# Designing a nanobody against an FkbM family methyltransferase

The target is an FkbM family methyltransferase from Streptosporangiaceae, possibly one domain of a larger protein. The site combines a largely hydrophobic helical stretch near its N-terminus with nearby loops and some acidic residues.

Target sequence: MTPGVALRSAVAGAMPLRWFGALIRAVYPRLDAELARAAEFVPRGGTAVDVGVWYGPWTAALRRLGCSVVAVEANPRLAALAAAAFPDVRVVSAAASDASGTARLWLPPGGRGAEATASLVHEAGEPVEVRTVTIDELGLSDVRFMKVDVEGHELAALRGAERTVRRDRPLLLVELETRHQDIALVIDLLAGWGYSGSVLTEGRWVPLERFDLAAHQAERAAEVARGFIPRLLRPGEEYVNMVLFRPRP

Starting nanobody, 121 residues: QVQLVESGGGSVQAGGSLRLSCAASGVTSSIVRMGWFRQAPGKQREFVAAIIVSRGSTYYADSVKGRFTITRDNAKNTMYLQMDSLKPEDTAVYYCNALVYLGRKQFSYYWGQGTQVTVSS

Computed backbone of the complex, before any changes:
């Protein structure tokens, strides 16, 4: 190991997570297309559930929109950070799943430097045991919005929310990535619950029936594997992975 | 790619001042934060100061707060660190850093090669 490599790893973890979290909450709303437009579609009031909180940019936005927020985060360090950043928010430190119990979660490898780089989401890490819960067991009421972004575990999280979703008919914003899972299973589940999906592309919400999400992601898979910079810096290039599901009338 | 070039380091007596500059070039439109880190001999590299590009909000390590000021020239992709009331314990190699957003919750950061600051008693 060279001295330069060891020093970069230590420095990469030197910025306190609370300040990195504050940075993300300040800048990410401008960088994320759906979040930048949350005020246009998120219902005001009632309960909003943020599943897969990360550094809390959605939690922060939902609070500003007047929602009572419940945050569910599987990574214990991020859950603790969210609890500290949002003392008025119920933070559940668990993985949202189809049953309560325990599961293994692979955290990013290394020290605080590894935590500062967003690319660690897809790398092998050190396993930790975490609780699992269902959304249904949380005793929620008047749920008007739910964001589900749990890196390929969306199907299980949604199955565990069936009673809540059928009862309250919230808007659902769901991350669907073909590299993580068979996205048709999620789409079919939600269609069976009476939901239809739309994606935000080129500034407009387009029905999922008119946007081939799987082909869109397949065409960009090699470039995604090398990083997003070339694609995000070219005019007219975008990468779509969030689907807004609305209950059908 | 982003390239960062530091300048303005040097030697100064305790109580003196220096101004560091960091010029960013290359694909700079995705930079979300610029900042300074420093490394004294035999110690770990530590955070000094940062500025958020979009809002101008600043953050400082406790050891430099009130003495150092980070600013950015909006037109030039250049960040500055004004260092006043320098102390011998500020002696270090100072590194410019940029945090770059890659899309979809992915970030990376880039480092300059460093500039030496030496503060003598």
């Amino acid at each position: 190991m060279t001295p330069g490599v060891a020093l970069r790893s230590a420095v990469a973890g030197a910025m306190p997570l609370r300040w990195f979290g504050a940075l993300i909450r300040a800048v990410y709303p401008r960088l994320d297309a759906e979040l930048a437009r949350a005020a246009e579609f998120v219902p005001r009031g009632g309960t909003a559930v943020d599943v897969g909180v990360w550094y809390g940019p959605w939690t922060a936005a939902l609070r500003r929109l007047g929602c009572s927020v419940v945050a569910v985060e599987a990574n214990p360090r991020l859950a603790a950070l969210a609890a500290a950043a949002f003392p008025d928010v119920r933070v559940v430190s668990a993985a949202a799943s189809d049953a309560s119990g325990t599961a293994r979660l692979w955290l990013p490898p290394g020290g605080r430097g590894a935590e500062a780089t967003a690319s660690l989401v897809h790398e092998a890490g050190e396993p930790v045991e975490v609780r699992t819960v269902t959304i249904d067991e949380l005793g929620l009421s008047d749920v008007r919005f739910m964001k589900v972004d749990v890196e390929g575990h969306e199907l299980a999280a949604l199955r565990g929310a069936e009673r809540t979703v059928r009862r309250d008919r919230p808007l659902l914003l769901v991350e669907l990535e073909t590299r993580h899972q068979d996205i048709a299973l999620v789409i079919d589940l939600l269609a069976g619950w009476g939901y239809s999906g739309s994606v935000l592309t080129e500034g407009r919400w387009v029905p999922l029936e008119r946007f081939d999400l799987a082909a869109h992601q397949a065409e960009r898979a090699a470039e995604v594997a090398r990083g997003f910079i070339p694609r995000l810096l070219r005019p007219g290039e975008e990468y779509v992975n969030m689907v807004l599901f609305r209950p059908r009338p | 790619q982003v390239q960062l070039v530091e300048s303005g380091g040097g030697s100064v007596q305790a109580g003196g001042s220096l101004r560091l500059s960091c010029a960013a070039s290359g694909v700079t439109s995705s930079i979300v934060r610029m900042g300074w880190f420093r490394q004294a001999p035999g110690k770990q590299r530590e955070f000094v100061a940062a500025i958020i590009v979009s809002r101008g909000s600043t953050y400082y390590a406790d050891s430099v707060k009130g003495r150092f000021t980070i600013t950015r020239d909006n037109a030039k992709n250049t960040m500055y660190l004004q260092m006043d009331s320098l102390k011998p314990e500020d002696t270090a190699v100072y590194y410019c850093n940029a945090l770059v957003y890659l899309g979809r919750k992915q970030f990376s950061y880039y480092w300059g090669q460093g500039t030496q600051v030496t503060v003598s008693s």

All structures and binding effects here are inferred by computation, not observed. Numbering runs sequentially along each chain, without an antibody scheme. Each trial modifies the running best, initially the starting nanobody, and is compared with it.

## Trial 1: G103A

Q: The binder's Gly103, in CDR3, has no lasting contact with the target. Is predicted binding tighter or looser after G103A?

A: Looser, and the variant cannot be placed reliably on the target. This loop may need glycine's backbone freedom while its neighbours are unchanged. The starting design stays.

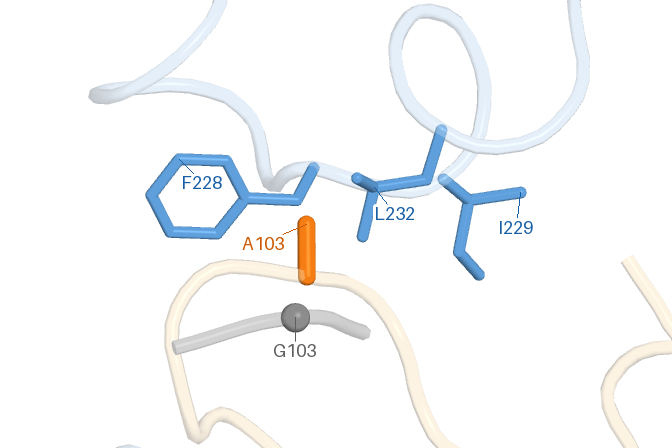
G103A overlaid on the earlier pose near target Phe228, Ile229 and Leu232, with the old side chain gray, the new one orange and target residues blue. Throughout, dashed lines are the polar contacts of just the one model drawn; some don't hold up in repeat predictions, and the text doesn't count them.

## Trial 2: V32I/S54L/L99N/R104F

Q: The binder's Val32 (CDR1) grazes target Leu23, Val27 and Leu31, and Ser54 (CDR2) grazes target Val27 and Arg30. In CDR3, Leu99 packs against target Phe20, and Arg104 against Tyr239. Is predicted binding worse or better with V32I/S54L/L99N/R104F?

A: Far worse, with no trustworthy pose, so the set is dropped. Putting polar asparagine against Phe20 may be costly, but no replacement can be singled out.

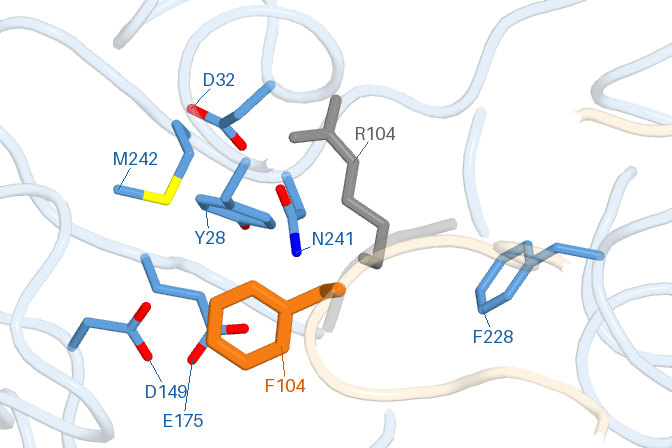
R104F overlaid on the earlier pose, with target Tyr28, Asp149, Phe228 and Asn241.

## Trial 3: S30K/I52Y/Y101I/L102N

Q: The binder's Ser30 (CDR1) makes no steady contact, while Ile52 (CDR2) rests on target Leu23. In CDR3, Tyr101 meets target Tyr28 and Leu31, and Leu102 meets Phe228. Is the binder predicted to bind better with S30K/I52Y/Y101I/L102N?

A: No, much worse, and its placement becomes uncertain. Three packing residues change shape or polarity together, and any could be responsible. None is kept.

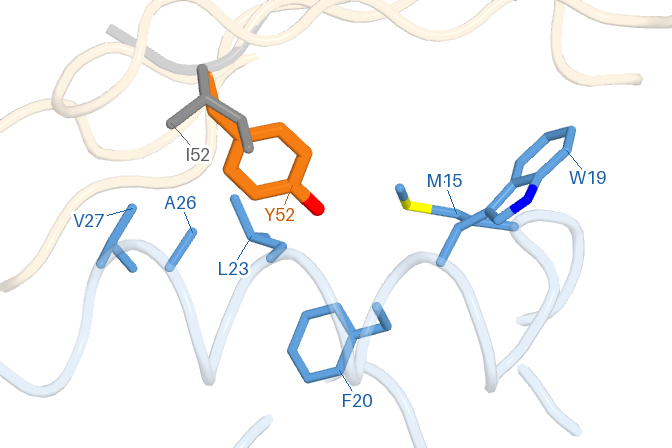
I52Y overlaid on the earlier pose, with target Trp19, Phe20, Leu23 and Val27.

## Trial 4: S54F/G103A/R104P/S108Y

Q: The binder's Ser54 brushes target Val27 and Arg30, and Arg104 lies against Tyr239. Gly103 and Ser108, both in CDR3, lack steady contacts. Tighter or looser predicted binding after S54F/G103A/R104P/S108Y?

A: Tighter, and this becomes the running best. The pose shifts. Phe54 covers target Ala26, Val27 and Arg30, Ala103 meets Pro230 and Tyr239, Pro104 meets Tyr239 and Asn241, and Tyr108 skims Ala114 and Ala118. The binder's Val32 settles onto target Leu31. Its Lys105 trades packing against target Tyr28 for a backbone hydrogen bond to it, and gains a salt bridge to Glu151.

Added nonpolar surface and a stiffer loop could both help, though credit cannot be divided. G103A was unfavorable alone, so its effect may depend on its neighbours.

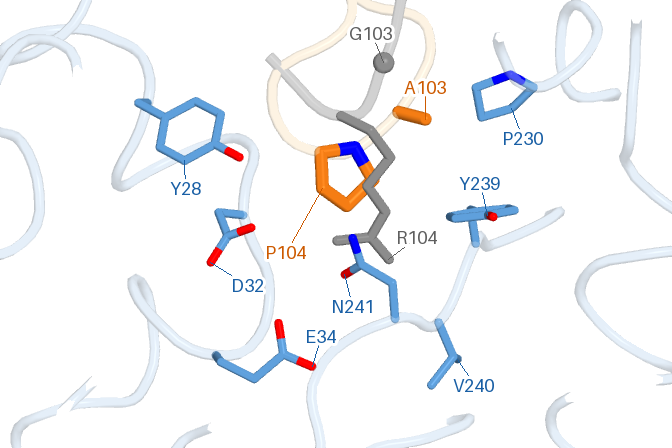
R104P and G103A, with target Tyr28, Pro230, Tyr239 and Asn241.

## Trial 5: Y108F

Q: The binder's Tyr108 only skims target Ala114 and Ala118. Is modelled binding worse or better with Y108F?

A: Neither; it is about the same. The pose shifts and Phe108 lightly touches target Phe228, suggesting that the hydroxyl contributes little. Tyr108 stays.

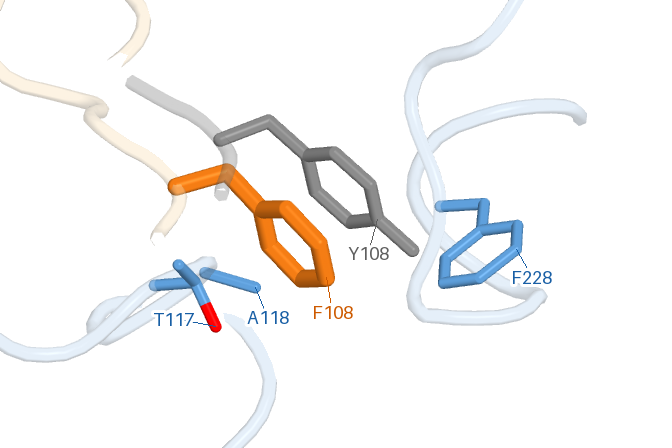
Y108F, with target Thr117, Ala118 and Phe228.

## Trial 6: P104M/F107M/Y109N/Y110M

Q: In the binder's CDR3, Pro104 contacts target Tyr239 and Asn241, and Phe107 nestles among Ile24, Tyr28, Leu31, Trp54 and Ala114. Tyr109 packs and hydrogen-bonds with target Glu115, and Tyr110 grazes Leu232. Should we expect better binding with P104M/F107M/Y109N/Y110M?

A: No, far worse, with no dependable pose. Exchanging four rings for more flexible side chains plausibly costs both packing and loop shape. The set is discarded.

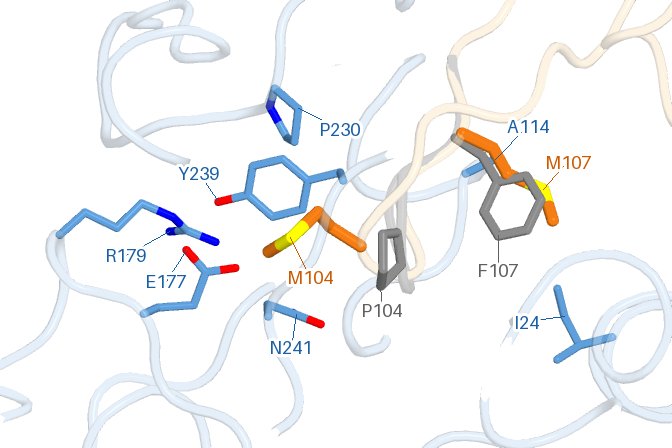
F107M and P104M overlaid on the earlier pose, with target Ile24, Ala114, Tyr239 and Asn241.

## Trial 7: Q106G

Q: The binder's Gln106, in CDR3, lightly touches target Thr117, Arg179, Ile229 and Pro230. Is predicted binding tighter or looser after Q106G?

A: Much looser, and no clear pose emerges. Such faint contacts hardly explain the loss, but glycine may slacken the loop between the binder's Lys105 and Phe107. Gln106 stays.

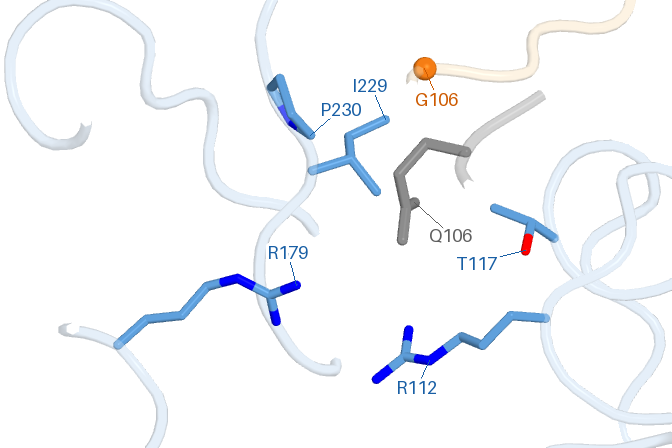
Q106G overlaid on the earlier pose, with target Thr117, Arg179, Ile229 and Pro230.

## Trial 8: V100H

Q: The binder's Val100, in CDR3, just reaches target Leu232. Is computed binding worse or better with V100H?

A: Far worse, leaving the complex poorly defined. The contacts offer little explanation; perhaps a larger, polar ring disturbs the loop's own fold. Val100 is retained.

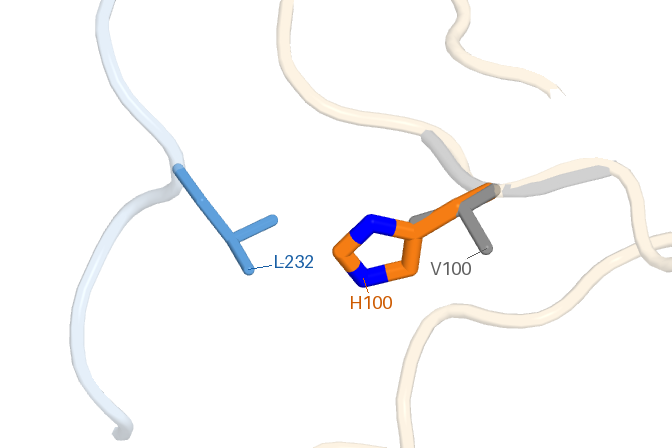
V100H overlaid on the earlier pose, beside target Leu232.

## Trial 9: Y109F

Q: The binder's Tyr109 lies against target Glu115 and hydrogen-bonds to it. Is the binder predicted to bind better with Y109F?

A: No, worse. The pose shifts, bringing Phe109 onto target Ala12 and binder Tyr108 onto Arg8. The binder's Tyr59 leaves target Met15 and Trp19, and its Ala103 leaves Tyr239. The hydroxyl may help hold the binder's orientation, and Tyr109 stays.

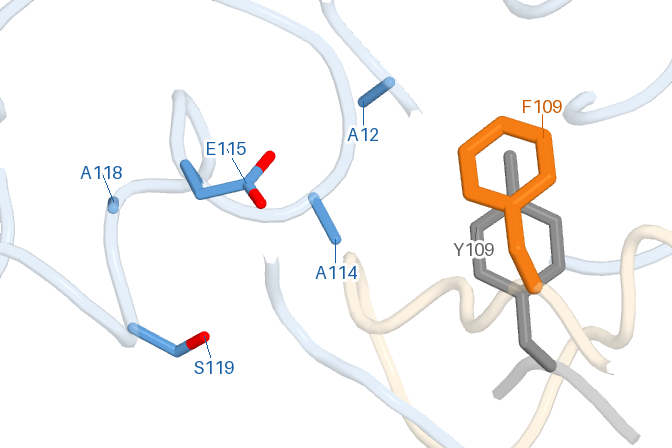
Y109F, with target Ala12, Ala114 and Glu115.

## Trial 10: V27P

Q: The binder's Val27, in CDR1, brushes target Leu233. Tighter or looser predicted binding after V27P?

A: Much looser, without a convincing pose. Proline restricts the backbone and removes its amide hydrogen, which could distort CDR1. The replacement is dropped.

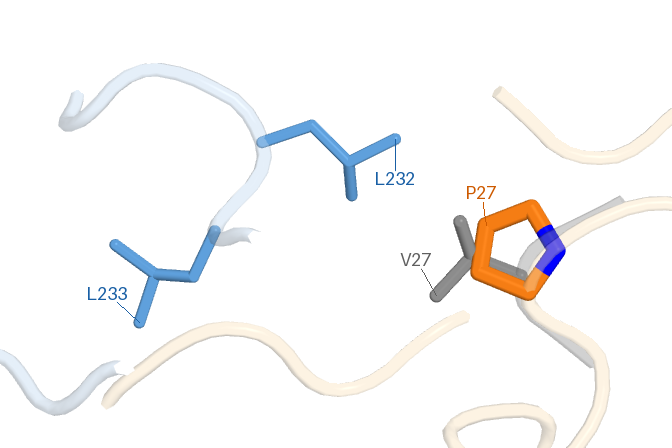
V27P overlaid on the earlier pose, with target Leu232 and Leu233.

## Trial 11: F54Y/Y59M/Y101I/L102F

Q: In the binder's CDR2, Phe54 covers target Ala26, Val27 and Arg30, and Tyr59 meets Met15 and Trp19. In CDR3, Tyr101 rests on target Leu31, and Leu102 on Leu232. Is predicted binding worse or better with F54Y/Y59M/Y101I/L102F?

A: Far worse, with an unreliable pose, so nothing carries forward. These patches may need particular shapes as well as hydrophobicity. Y101I also appears in trial 3, but is never tested alone.

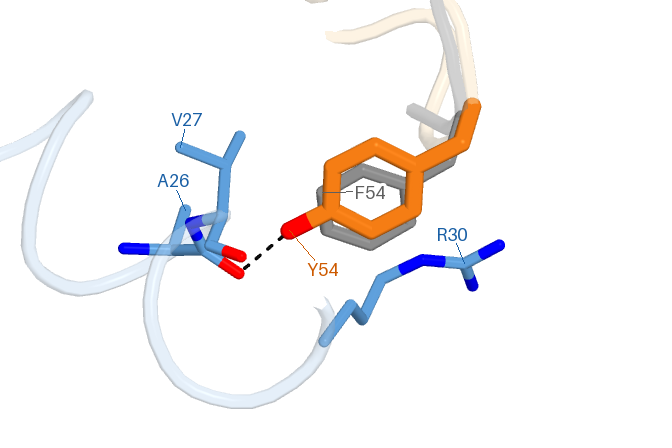
F54Y, with target Ala26, Val27 and Arg30.

## Trial 12: P104I

Q: The binder's Pro104 sits against target Tyr239 and Asn241. Is the binder expected to bind better with P104I?

A: No, much worse, and the pose is left in doubt. Isoleucine is nonpolar too, so proline's constraint on the backbone probably matters in this version of the loop. Pro104 stays.

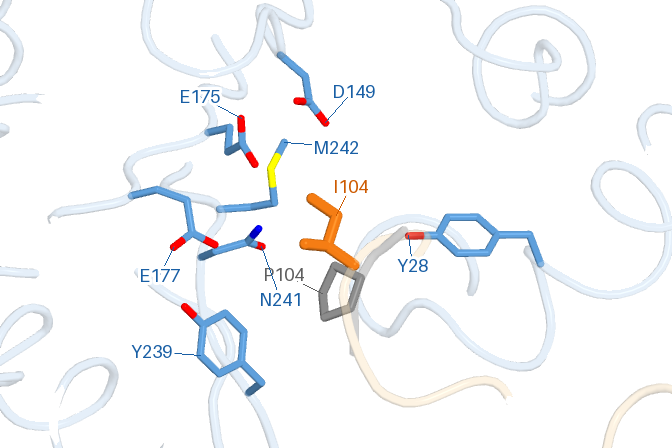
P104I overlaid on the earlier pose, with target Tyr28, Tyr239 and Asn241.

## Trial 13: Y109A

Q: The binder's Tyr109 offers target Glu115 both packing and a hydrogen bond. Is modelled binding tighter or looser after Y109A?

A: Far looser, with no reliable placement. The loss exceeds that of Y109F, suggesting that the ring contributes as well as the hydroxyl. Tyr109 is kept.

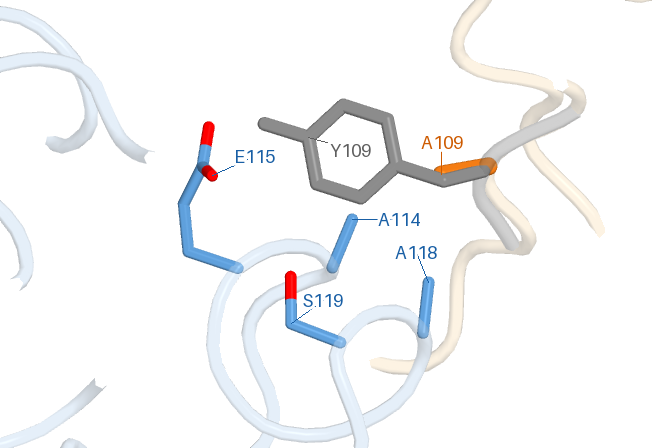
Y109A overlaid on the earlier pose, with target Ala114, Glu115 and Ala118.

## Trial 14: R33A

Q: The binder's Arg33, in CDR1, lies against target Met15 and Leu23. Is predicted binding worse or better with R33A?

A: Better, giving a new running best. Ala33 keeps the Leu23 contact as the pose shifts. The binder's framework Phe37 gains target Met15 and its Ile52 gains target Val27, though Ala103 loses Tyr239. Removing a long, charged side chain probably lets these hydrophobic surfaces settle together.

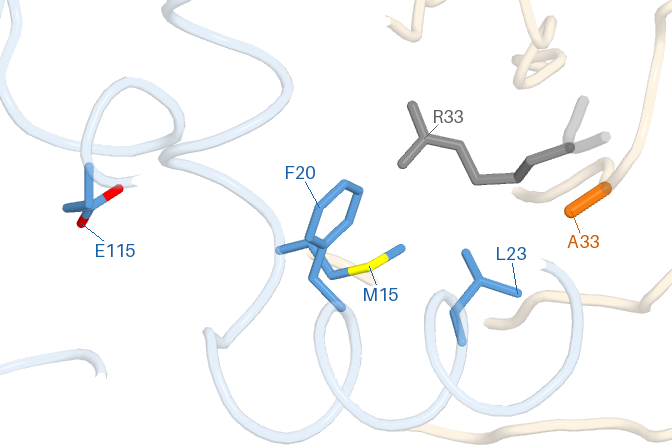
R33A, with target Met15, Phe20, Leu23 and Glu115.

## Trial 15: V27I/S30G/F54M/A103S

Q: The binder's Val27 now rests on target Pro235, and Ser30 has no steady partner. Phe54 covers target Val27 and Arg30, and Ala103 meets Phe228. Is the binder predicted to bind better with V27I/S30G/F54M/A103S?

A: No, far worse, and the set is dropped. Ile27 has no lasting contact, and Met54 keeps only Arg30. Gly30 grazes target Ile229, and Ser103 grazes Val224, Ile229 and Arg231. The binder's Tyr108 loses Ile229, and its Arg55 comes near target Arg30. Thinner packing and repulsion between like charges may both contribute.

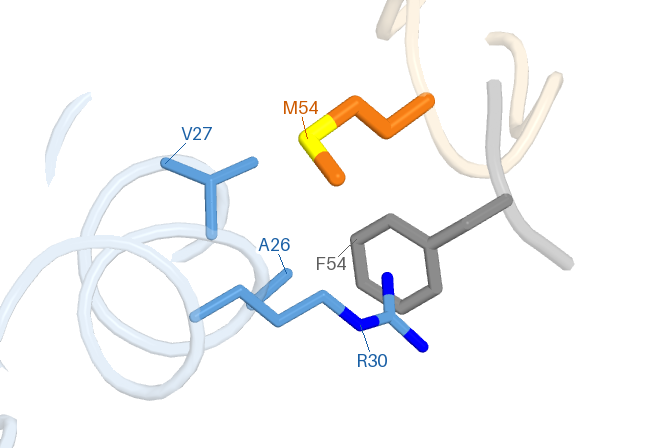
F54M, with target Ala26, Val27 and Arg30.

## Trial 16: R55N

Q: The binder's Arg55, in CDR2, only brushes target Ala26. Tighter or looser predicted binding after R55N?

A: Tighter, and the replacement is kept. Asn55 makes no steady contact and binder Tyr108 loses target Ile229, so contacts do not explain the gain. Removing positive charge from the neighbourhood of target Arg30 may help.

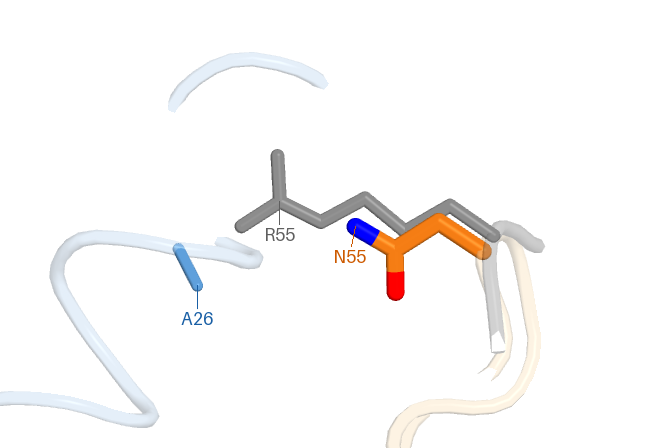
R55N, beside target Ala26.

## What this target wants

The overall best carries R33A/S54F/R55N/G103A/R104P/S108Y. It is predicted to bind far better than the starting nanobody, and its interface is modelled with confidence.

Final sequence: QVQLVESGGGSVQAGGSLRLSCAASGVTSSIVAMGWFRQAPGKQREFVAAIIVFNGSTYYADSVKGRFTITRDNAKNTMYLQMDSLKPEDTAVYYCNALVYLAPKQFYYYWGQGTQVTVSS

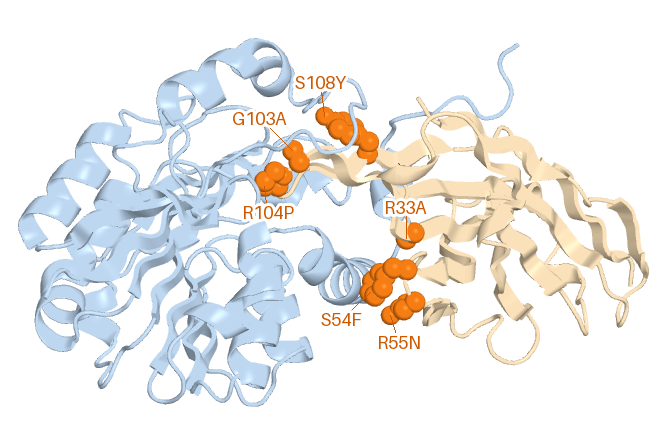
The whole final complex, with the target pale blue, the binder pale orange and side chains that differ from the start as orange spheres.

The predictions favor broad nonpolar coverage of the target's helical stretch. The binder's Phe37, Phe47, Tyr59 and Trp111 cover the region from target Val11 to Trp19. Its Leu99 meets target Phe20, Ile52 and Phe54 meet target Val27, and Val32 and Tyr101 meet Leu31. Most of these positions are not tested singly, so their roles are inferred from contacts.

In CDR3, the favored arrangement has Pro104 against target Tyr239 and Asn241, positively charged Lys105 paired with Asp149 and Glu151, and aromatic Phe107 among Ile24, Tyr28, Leu31 and Trp54. Tyrosine is preferred at binder position 109, although it ends up against target Ala12 and Phe20 without its earlier hydrogen bond. Position 108 accepts tyrosine or phenylalanine.

The predictions also favor small alanine at binder position 33 and neutral asparagine at 55, and disfavor arginine at both. They argue against proline at 27, histidine at 100, isoleucine at 104 and glycine at 106, even where the residue replaced makes only light contact.